Student: What are we starting from?

Tutor: The target is a bacterial DUF2922 domain-containing protein: MFMVIIKWKDGTSSSMNLSIQHAPANPTEEDFKDLLTMTKAVVDTALNDGSFPGRSKKDLDTIEIITTSAN

The binder is a nanobody, numbered sequentially along its chain: QVKLQQSGGGLVQPGGSLRLSCAASESVPGSSAMGWYRQAPGNQRELVATIATRGMSLYADSVKGRFTISRDNAKNTVYLQMNNLEPGDTAVYYCNLFVIDDSGDETDYWGQGTQVTVSS

The two are predicted to dock like this:
């Protein structure tokens, strides 16, 4: 499971969890680019759909992807 | 100008299956993710599944193990196989193409939506 940390320009943050399937055992640089692309698509849609109330794309500072080893 | 043509959908009984297809009218350069989001009346649109160019995929927890996303890059087409459908899967399903070009510019393309109804 991956956790996505959305850091806002005002110094606060939000998070969401993503379930990945078909991840390669030895990820390449292109695999990380693919992961980032999918993650950005999901975050962009969530922003546009109002999943982060009061936030828009202009408030976005960075997106970080963190792997979790809990199961 | 890229257009997304959705097909599939319809009415099915609980436990049934449907397959959705979404074809982009042309290939778009850059890194891309294709997939589906769904929206039921009174709810926010939610991710169903998305797949990157080389096959890495993400699923919503509610569909994991029942839905399978796949992609045919030669046809610019993404497929969603939906098995063991439940009434809670009833929604309009929207195809999405998200592209990041070499300059880092991000572009979304959306299909028009197709109704999936799961009812006795």
């Amino acid at each position: 499971m991956f956790m996505v940390i959305i850091k806002w320009k005002d110094g606060t943050s939000s998070s969401m969890n993503l379930s990945i399937q078909h991840a390669p055992a030895n990820p390449t640089e292109e695999d990380f680019k693919d992961l980032l692309t999918m993650t950005k698509a999901v975050v962009d849609t969530a922003l546009n759909d109002g999943s982060f109330p009061g936030r828009s794309k202009k408030d976005l500072d960075t997106i970080e992807i963190i792997t979790t080893s809990a199961n | 100008q890229v257009k997304l043509q959705q097909s599939g959908g319809g009415l099915v009984q609980p436990g049934g299956s449907l397959r959705l297809s979404c074809a982009a009218s042309e290939s778009v350069p850059g890194s891309s993710a294709m997939g589906w989001y769904r929206q039921a009346p009174g709810n926010q649109r939610e991710l169903v599944a998305t797949i990157a160019t080389r096959g890495m995929s993400l699923y919503a927890d509610s569909v994991k193990g029942r839905f399978t996303i796949s992609r045919d890059n030669a046809k610019n087409t993404v497929y969603l196989q939906m098995n063991n459908l439940e009434p809670g899967d009833t929604a309009v399903y929207y195809c999405n193409l998200f592209v990041i070009d070499d300059s880092g510019d991000e572009t979304d393309y959306w299909g028009q939506g197709t109704q999936v109804t799961v009812s006795s």

Student: Where do they meet?

Tutor: The nanobody covers a helical face of the target around D34, T37 and M38, and its CDR2 runs beside the strand containing target S19 and Q21. All structures and outcomes here are computed, not measured. Each round mutates the parent, the best nanobody so far.

Student: Which is predicted to bind more tightly, S57A or the parent?

Tutor: Neither; they look equivalent. This CDR2 position loses its side-chain hydrogen bonds to target Q21 and H22 but keeps its backbone pairing with Q21, so the hydroxyl seems dispensable.

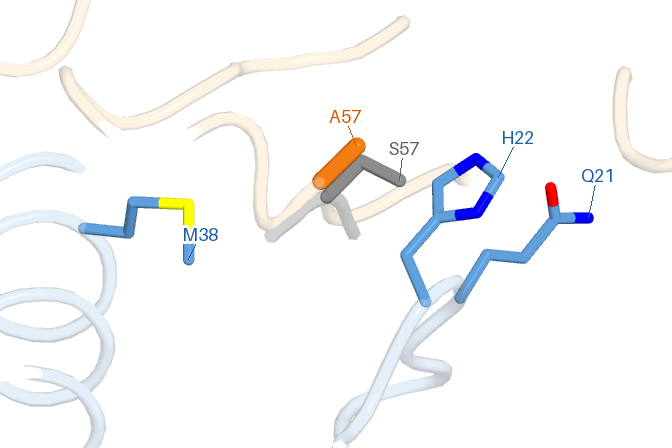
S57A near target Q21 and H22, with the old side chain gray, the new one orange and target residues blue. Throughout, dashed lines are the polar contacts of just the one model drawn; only those that persist from model to model count as bonds in the text.

Student: Up, down or flat: what does G55S do to predicted binding?

Tutor: Flat. Glycine and serine alike only graze target H22 from CDR2.

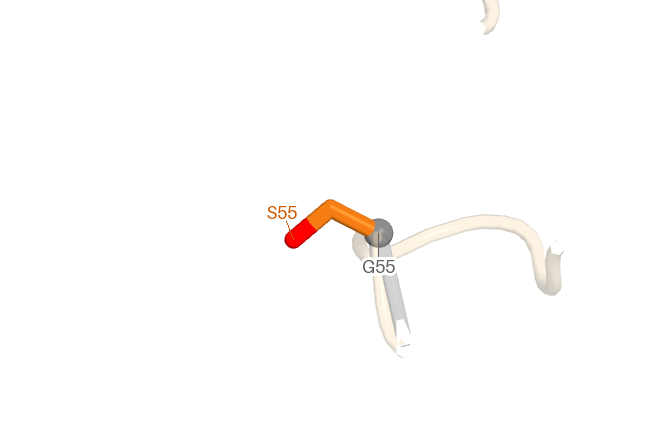
G55S, with no target residue close enough to draw.

Student: Does S31G lose affinity?

Tutor: No, predicted affinity is preserved. In CDR1, serine hydrogen-bonds to target K33 and rests against T37. Glycine merely brushes T37, suggesting serine contributes little.

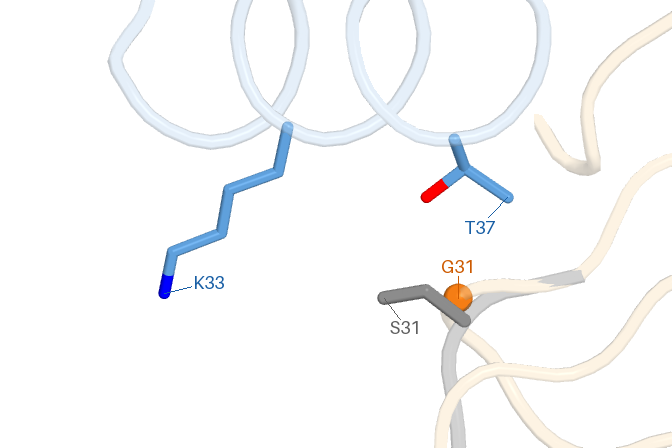
S31G beside target K33 and T37.

Student: Would F98Y make the binder better?

Tutor: Probably not; the prediction is unchanged. Either ring lies against target K40, A41 and D44 from CDR3, and the added hydroxyl finds no partner.

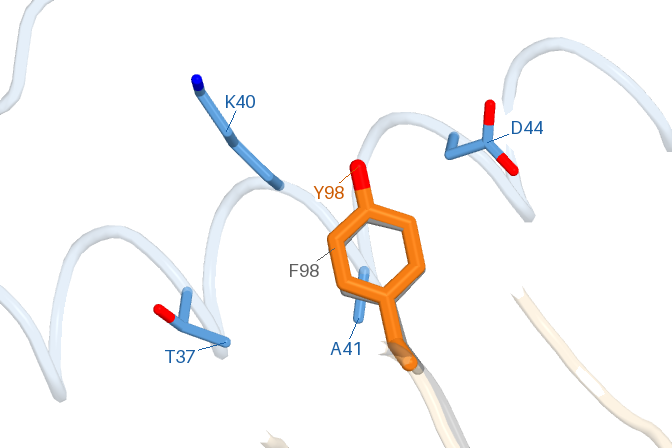
F98Y with target K40, A41 and D44.

Student: Which should bind more tightly, S31R or the parent?

Tutor: S31R, by prediction, and it becomes the parent. Arginine trades the hydrogen bond to target K33 for salt bridges with E30 and D34, while lying along K33 and T37. Reaching those acids apparently outweighs the nearby positive charge of K33.

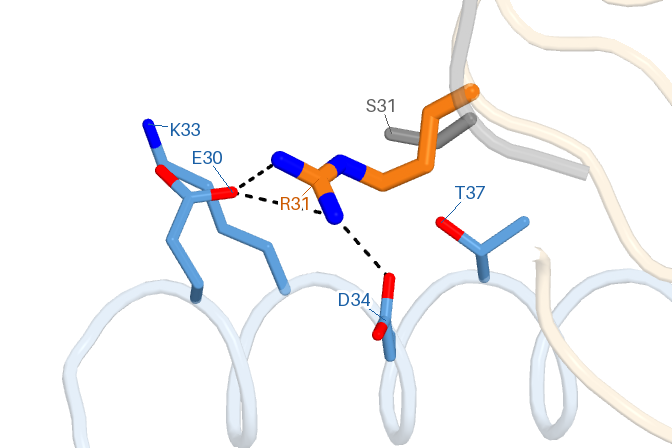
S31R among target E30, K33, D34 and T37.

Student: Which way does R31Y+A33S+I100T move binding?

Tutor: The prediction stays flat. Tyrosine replaces arginine's salt bridges with a hydrogen bond to target E30, S33 still touches target M38, and T100 in CDR3 adds a hydrogen bond to target T37. Gains and losses may cancel.

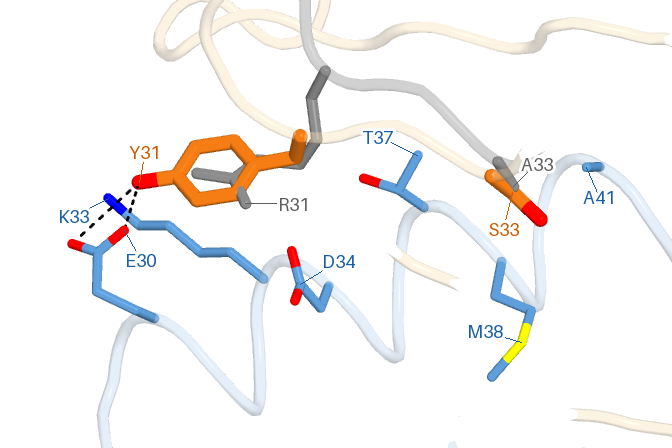
R31Y+A33S near target E30, T37 and M38.

Student: Does R31N+S57R+L58F cost affinity?

Tutor: No, modelled affinity holds. Asparagine gives up the salt bridges, R57 keeps the backbone pairing with target Q21, and F58 in CDR2 contacts target L18 and V42 instead of I20 and M38. New packing might compensate, but no mutation is isolated.

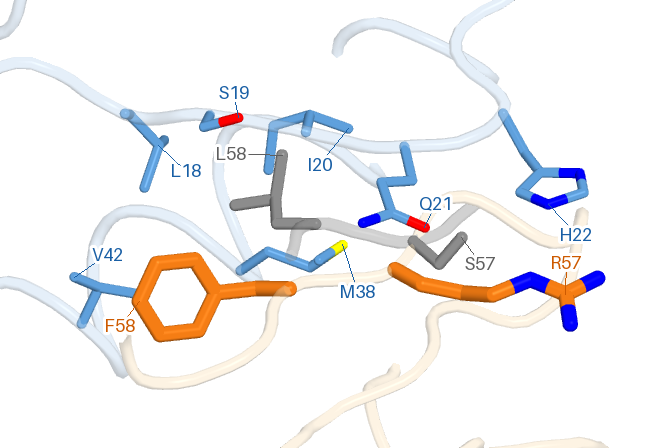
L58F+S57R with target L18, Q21, H22 and V42.

Student: Would A33Y+R54F+N96Y be an improvement?

Tutor: Probably not; the prediction is worse. Y33 adds a hydrogen bond to target D34, but F54 and Y96 make no lasting contact. A plausible cause is losing R54, which reaches from CDR2 to form salt bridges with target D31 and D34.

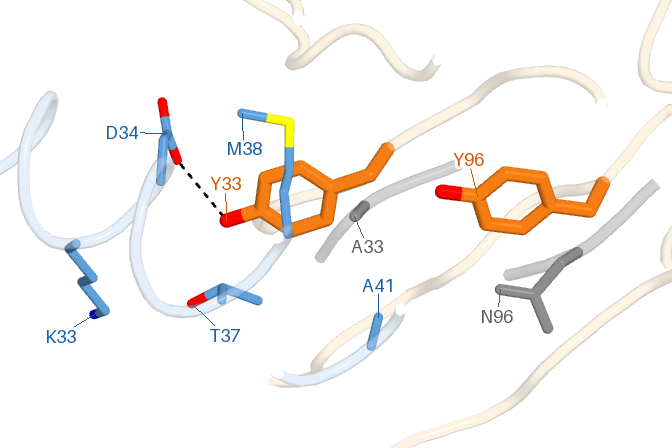
A33Y+N96Y near target D34, T37, M38 and A41.

Student: How does A33V+M56I+S57A compare with the parent?

Tutor: It is predicted to bind more tightly and becomes the parent. Valine extends CDR1's contact from target M38 to T37. Isoleucine takes methionine's place among target I20, P24, D31, L35 and M38, while A57 keeps the backbone pairing. Branched side chains may fit this largely hydrophobic surface more snugly, though this round cannot apportion credit.

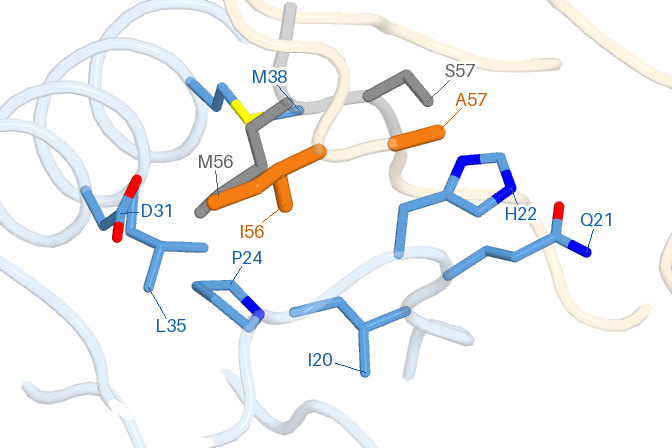
M56I+S57A with target I20, Q21, P24, L35 and M38.

Student: Up, down or flat for T50W+Y59S+I100S?

Tutor: Far down in the prediction. Tryptophan presses against target M38 and A41, where CDR2's threonine hardly touches the target. S59 keeps its backbone pairing with target S19 but loses tyrosine's packing and hydrogen bond to Q21, and S100 nearly loses T37. Crowding and lost packing could both contribute.

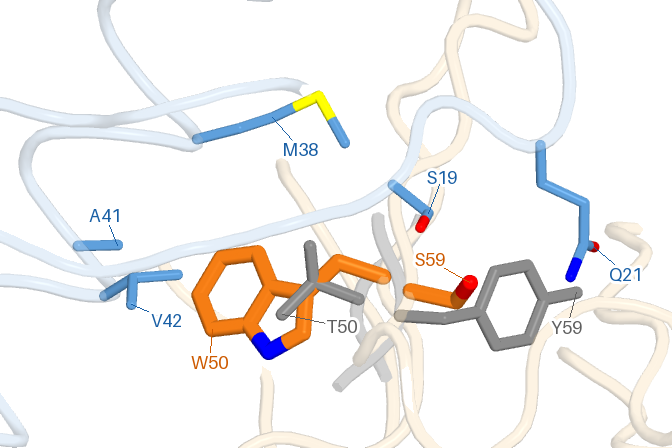
Y59S+T50W near target S19, Q21, M38 and A41.

Student: Does A52R lose affinity?

Tutor: Yes, the predicted loss is large. Like alanine, arginine contacts target D34 and M38 from CDR2, and it adds a salt bridge to D34. But nanobody R31 loses its bridge to target E30, so another bulky cation may disturb its neighbours.

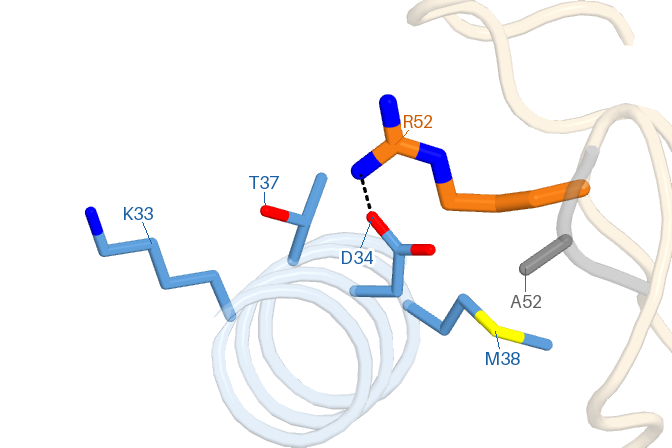
A52R beside target D34 and M38.

Student: Would R31Y+T50S+F98H help?

Tutor: Probably not; the prediction is far worse. Y31 hydrogen-bonds to target D34 but forms no salt bridges, S50 stays marginal, and H98 keeps target A41 while losing T37 and K40. An earlier combination tolerates Y31, which casts some suspicion on the other mutations.

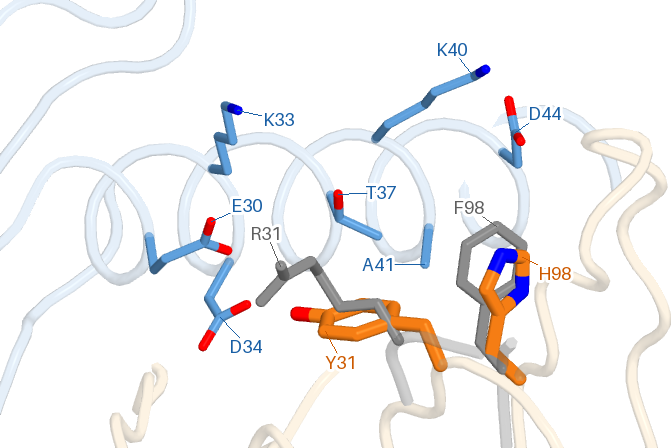
R31Y+F98H with target D34, T37, K40 and A41.

Student: Which is favored, T50L or the parent?

Tutor: The parent is predicted to bind far more tightly. Leucine, like threonine, only skims target M38 and V42, now also A41, while nanobody L47 loses target L18 and V42. The extra bulk may displace neighbouring packing.

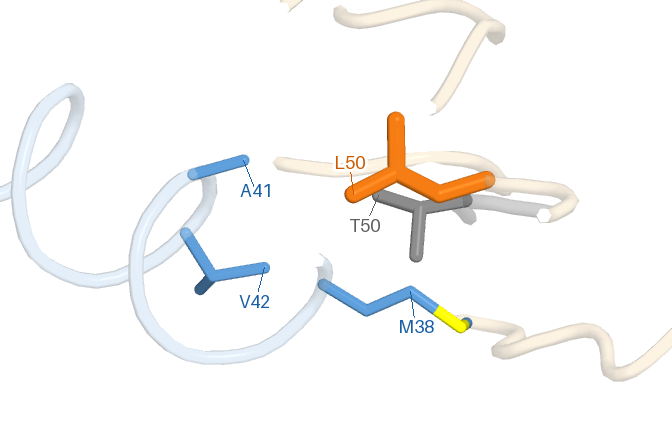
T50L near target M38, A41 and V42.

Student: Which direction for I51F+Y59F+I100K?

Tutor: Predicted binding goes down. Position 51 in CDR2 stays peripheral, F59 loses the hydrogen bond to target Q21, and K100 gives up isoleucine's packing against target T37. Either loss could matter.

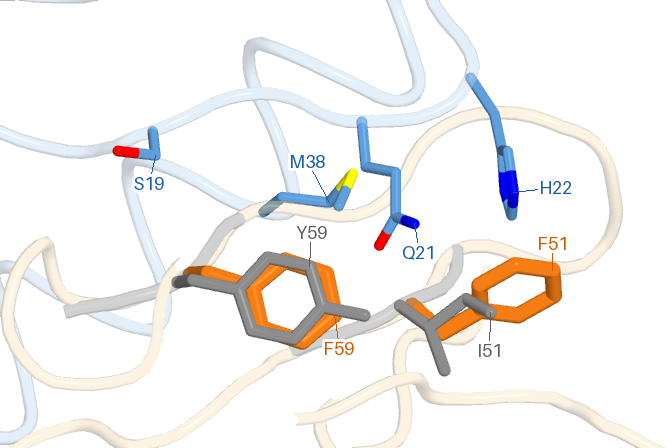
Y59F+I51F with target S19, Q21, H22 and M38.

Student: Does A57S give up affinity?

Tutor: Yes, predicted affinity drops sharply. Serine restores hydrogen bonds to target Q21 and H22, while nanobody I56 loses target L35. Those contacts hardly explain so large a drop. The two residues look equivalent in the starting design, so alanine's value seems to depend on context.

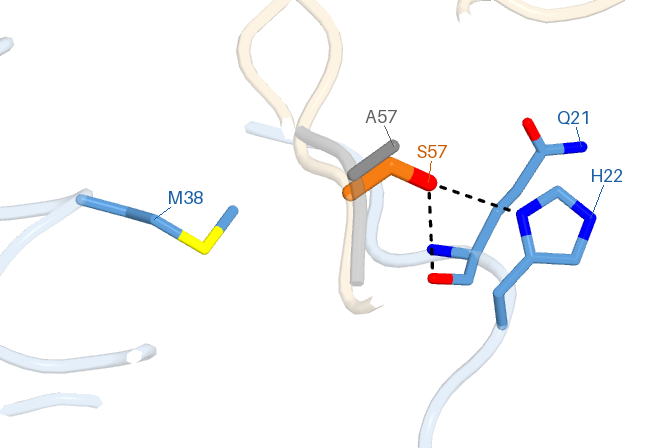
A57S beside target Q21 and H22.

Student: Would A52V+I56V+F98N make it better?

Tutor: Probably not; it is predicted to be far worse. V52 keeps alanine's contacts, but the shorter V56 loses target P24, D31 and L35, and N98 retains only target A41. Thinner packing is a likely cause.

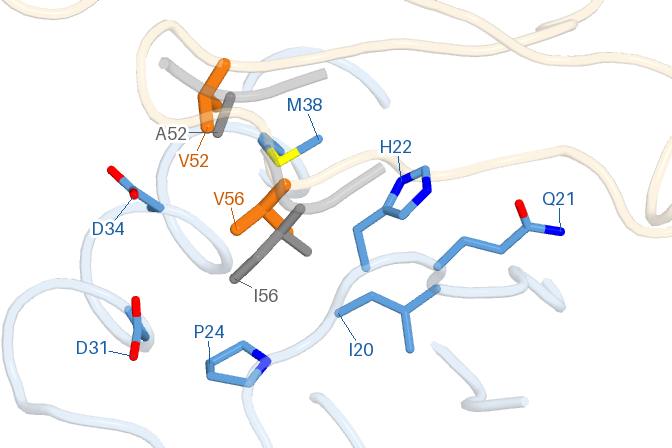
I56V+A52V among target I20, P24, D34 and M38.

Student: V33I or the parent: which binds more tightly?

Tutor: The parent, by a wide predicted margin. Isoleucine touches target T37 and M38 just as valine does, but nanobody L47 and L58 lose target L18, and I56 loses L35. An extra carbon may shift the whole fit.

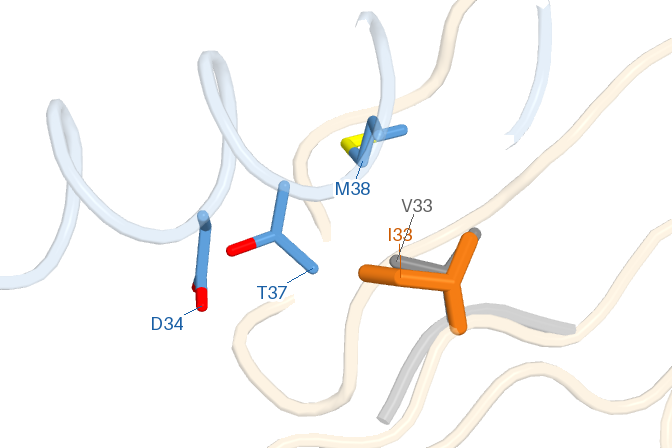
V33I with target T37 and M38.

Student: Up, down or flat with R31S+I56M+L58I?

Tutor: Steeply down in the prediction. Serine swaps the salt bridges for a hydrogen bond to target K33, M56 misses target P24, and I58 loses target I20. Undoing S31R probably contributes, though all the mutations may share the cost.

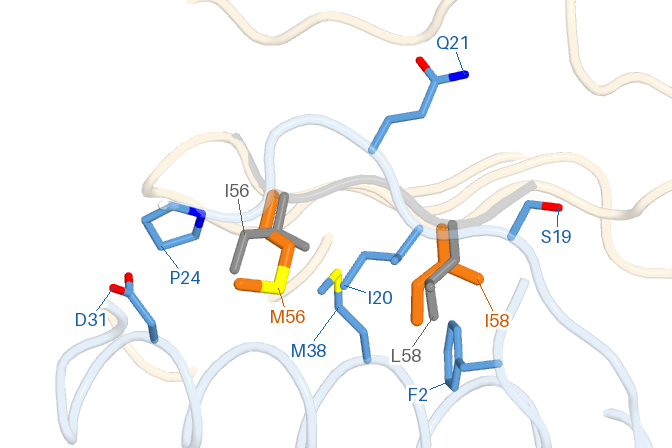
I56M+L58I near target F2, I20, P24 and M38.

Student: Which design is best overall?

Tutor: The one carrying S31R+A33V+M56I+S57A, predicted to bind far better than the start, with a confidently modelled interface: QVKLQQSGGGLVQPGGSLRLSCAASESVPGRSVMGWYRQAPGNQRELVATIATRGIALYADSVKGRFTISRDNAKNTVYLQMNNLEPGDTAVYYCNLFVIDDSGDETDYWGQGTQVTVSS

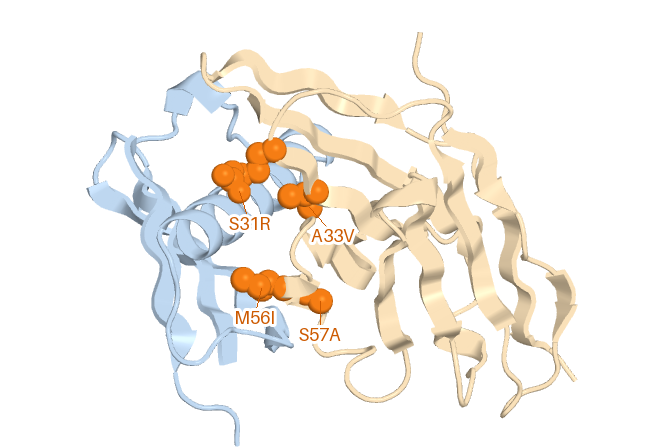
The final complex, with the target pale blue, the binder pale orange and side chains that differ from the start as orange spheres.

Student: So what does this target want from a binder?

Tutor: The predictions favor arginine at nanobody position 31, and probably 54, facing the target's acidic E30, D31 and D34. Around target M38 they favor closely sized hydrophobic residues: V33, A52, I56 and L58. CDR2's backbone pairs with the target strand, with alanine preferred at 57 in this design and tyrosine at 59 reaching Q21. An aromatic ring at 98, phenylalanine or tyrosine, suits target K40 and A41, with I100 against T37.

Untested contacts complete the modelled interface: nanobody L47 meets target L18 and V42, Y37 and W110 meet T45, R45 pairs with D49, and E106 with K40 and K57.

The predictions argue against enlarging V33, T50 or A52 and, less directly, against shrinking I56, Y59 or F98. An added hydrogen bond or salt bridge is no guarantee of predicted gain when the surrounding fit suffers.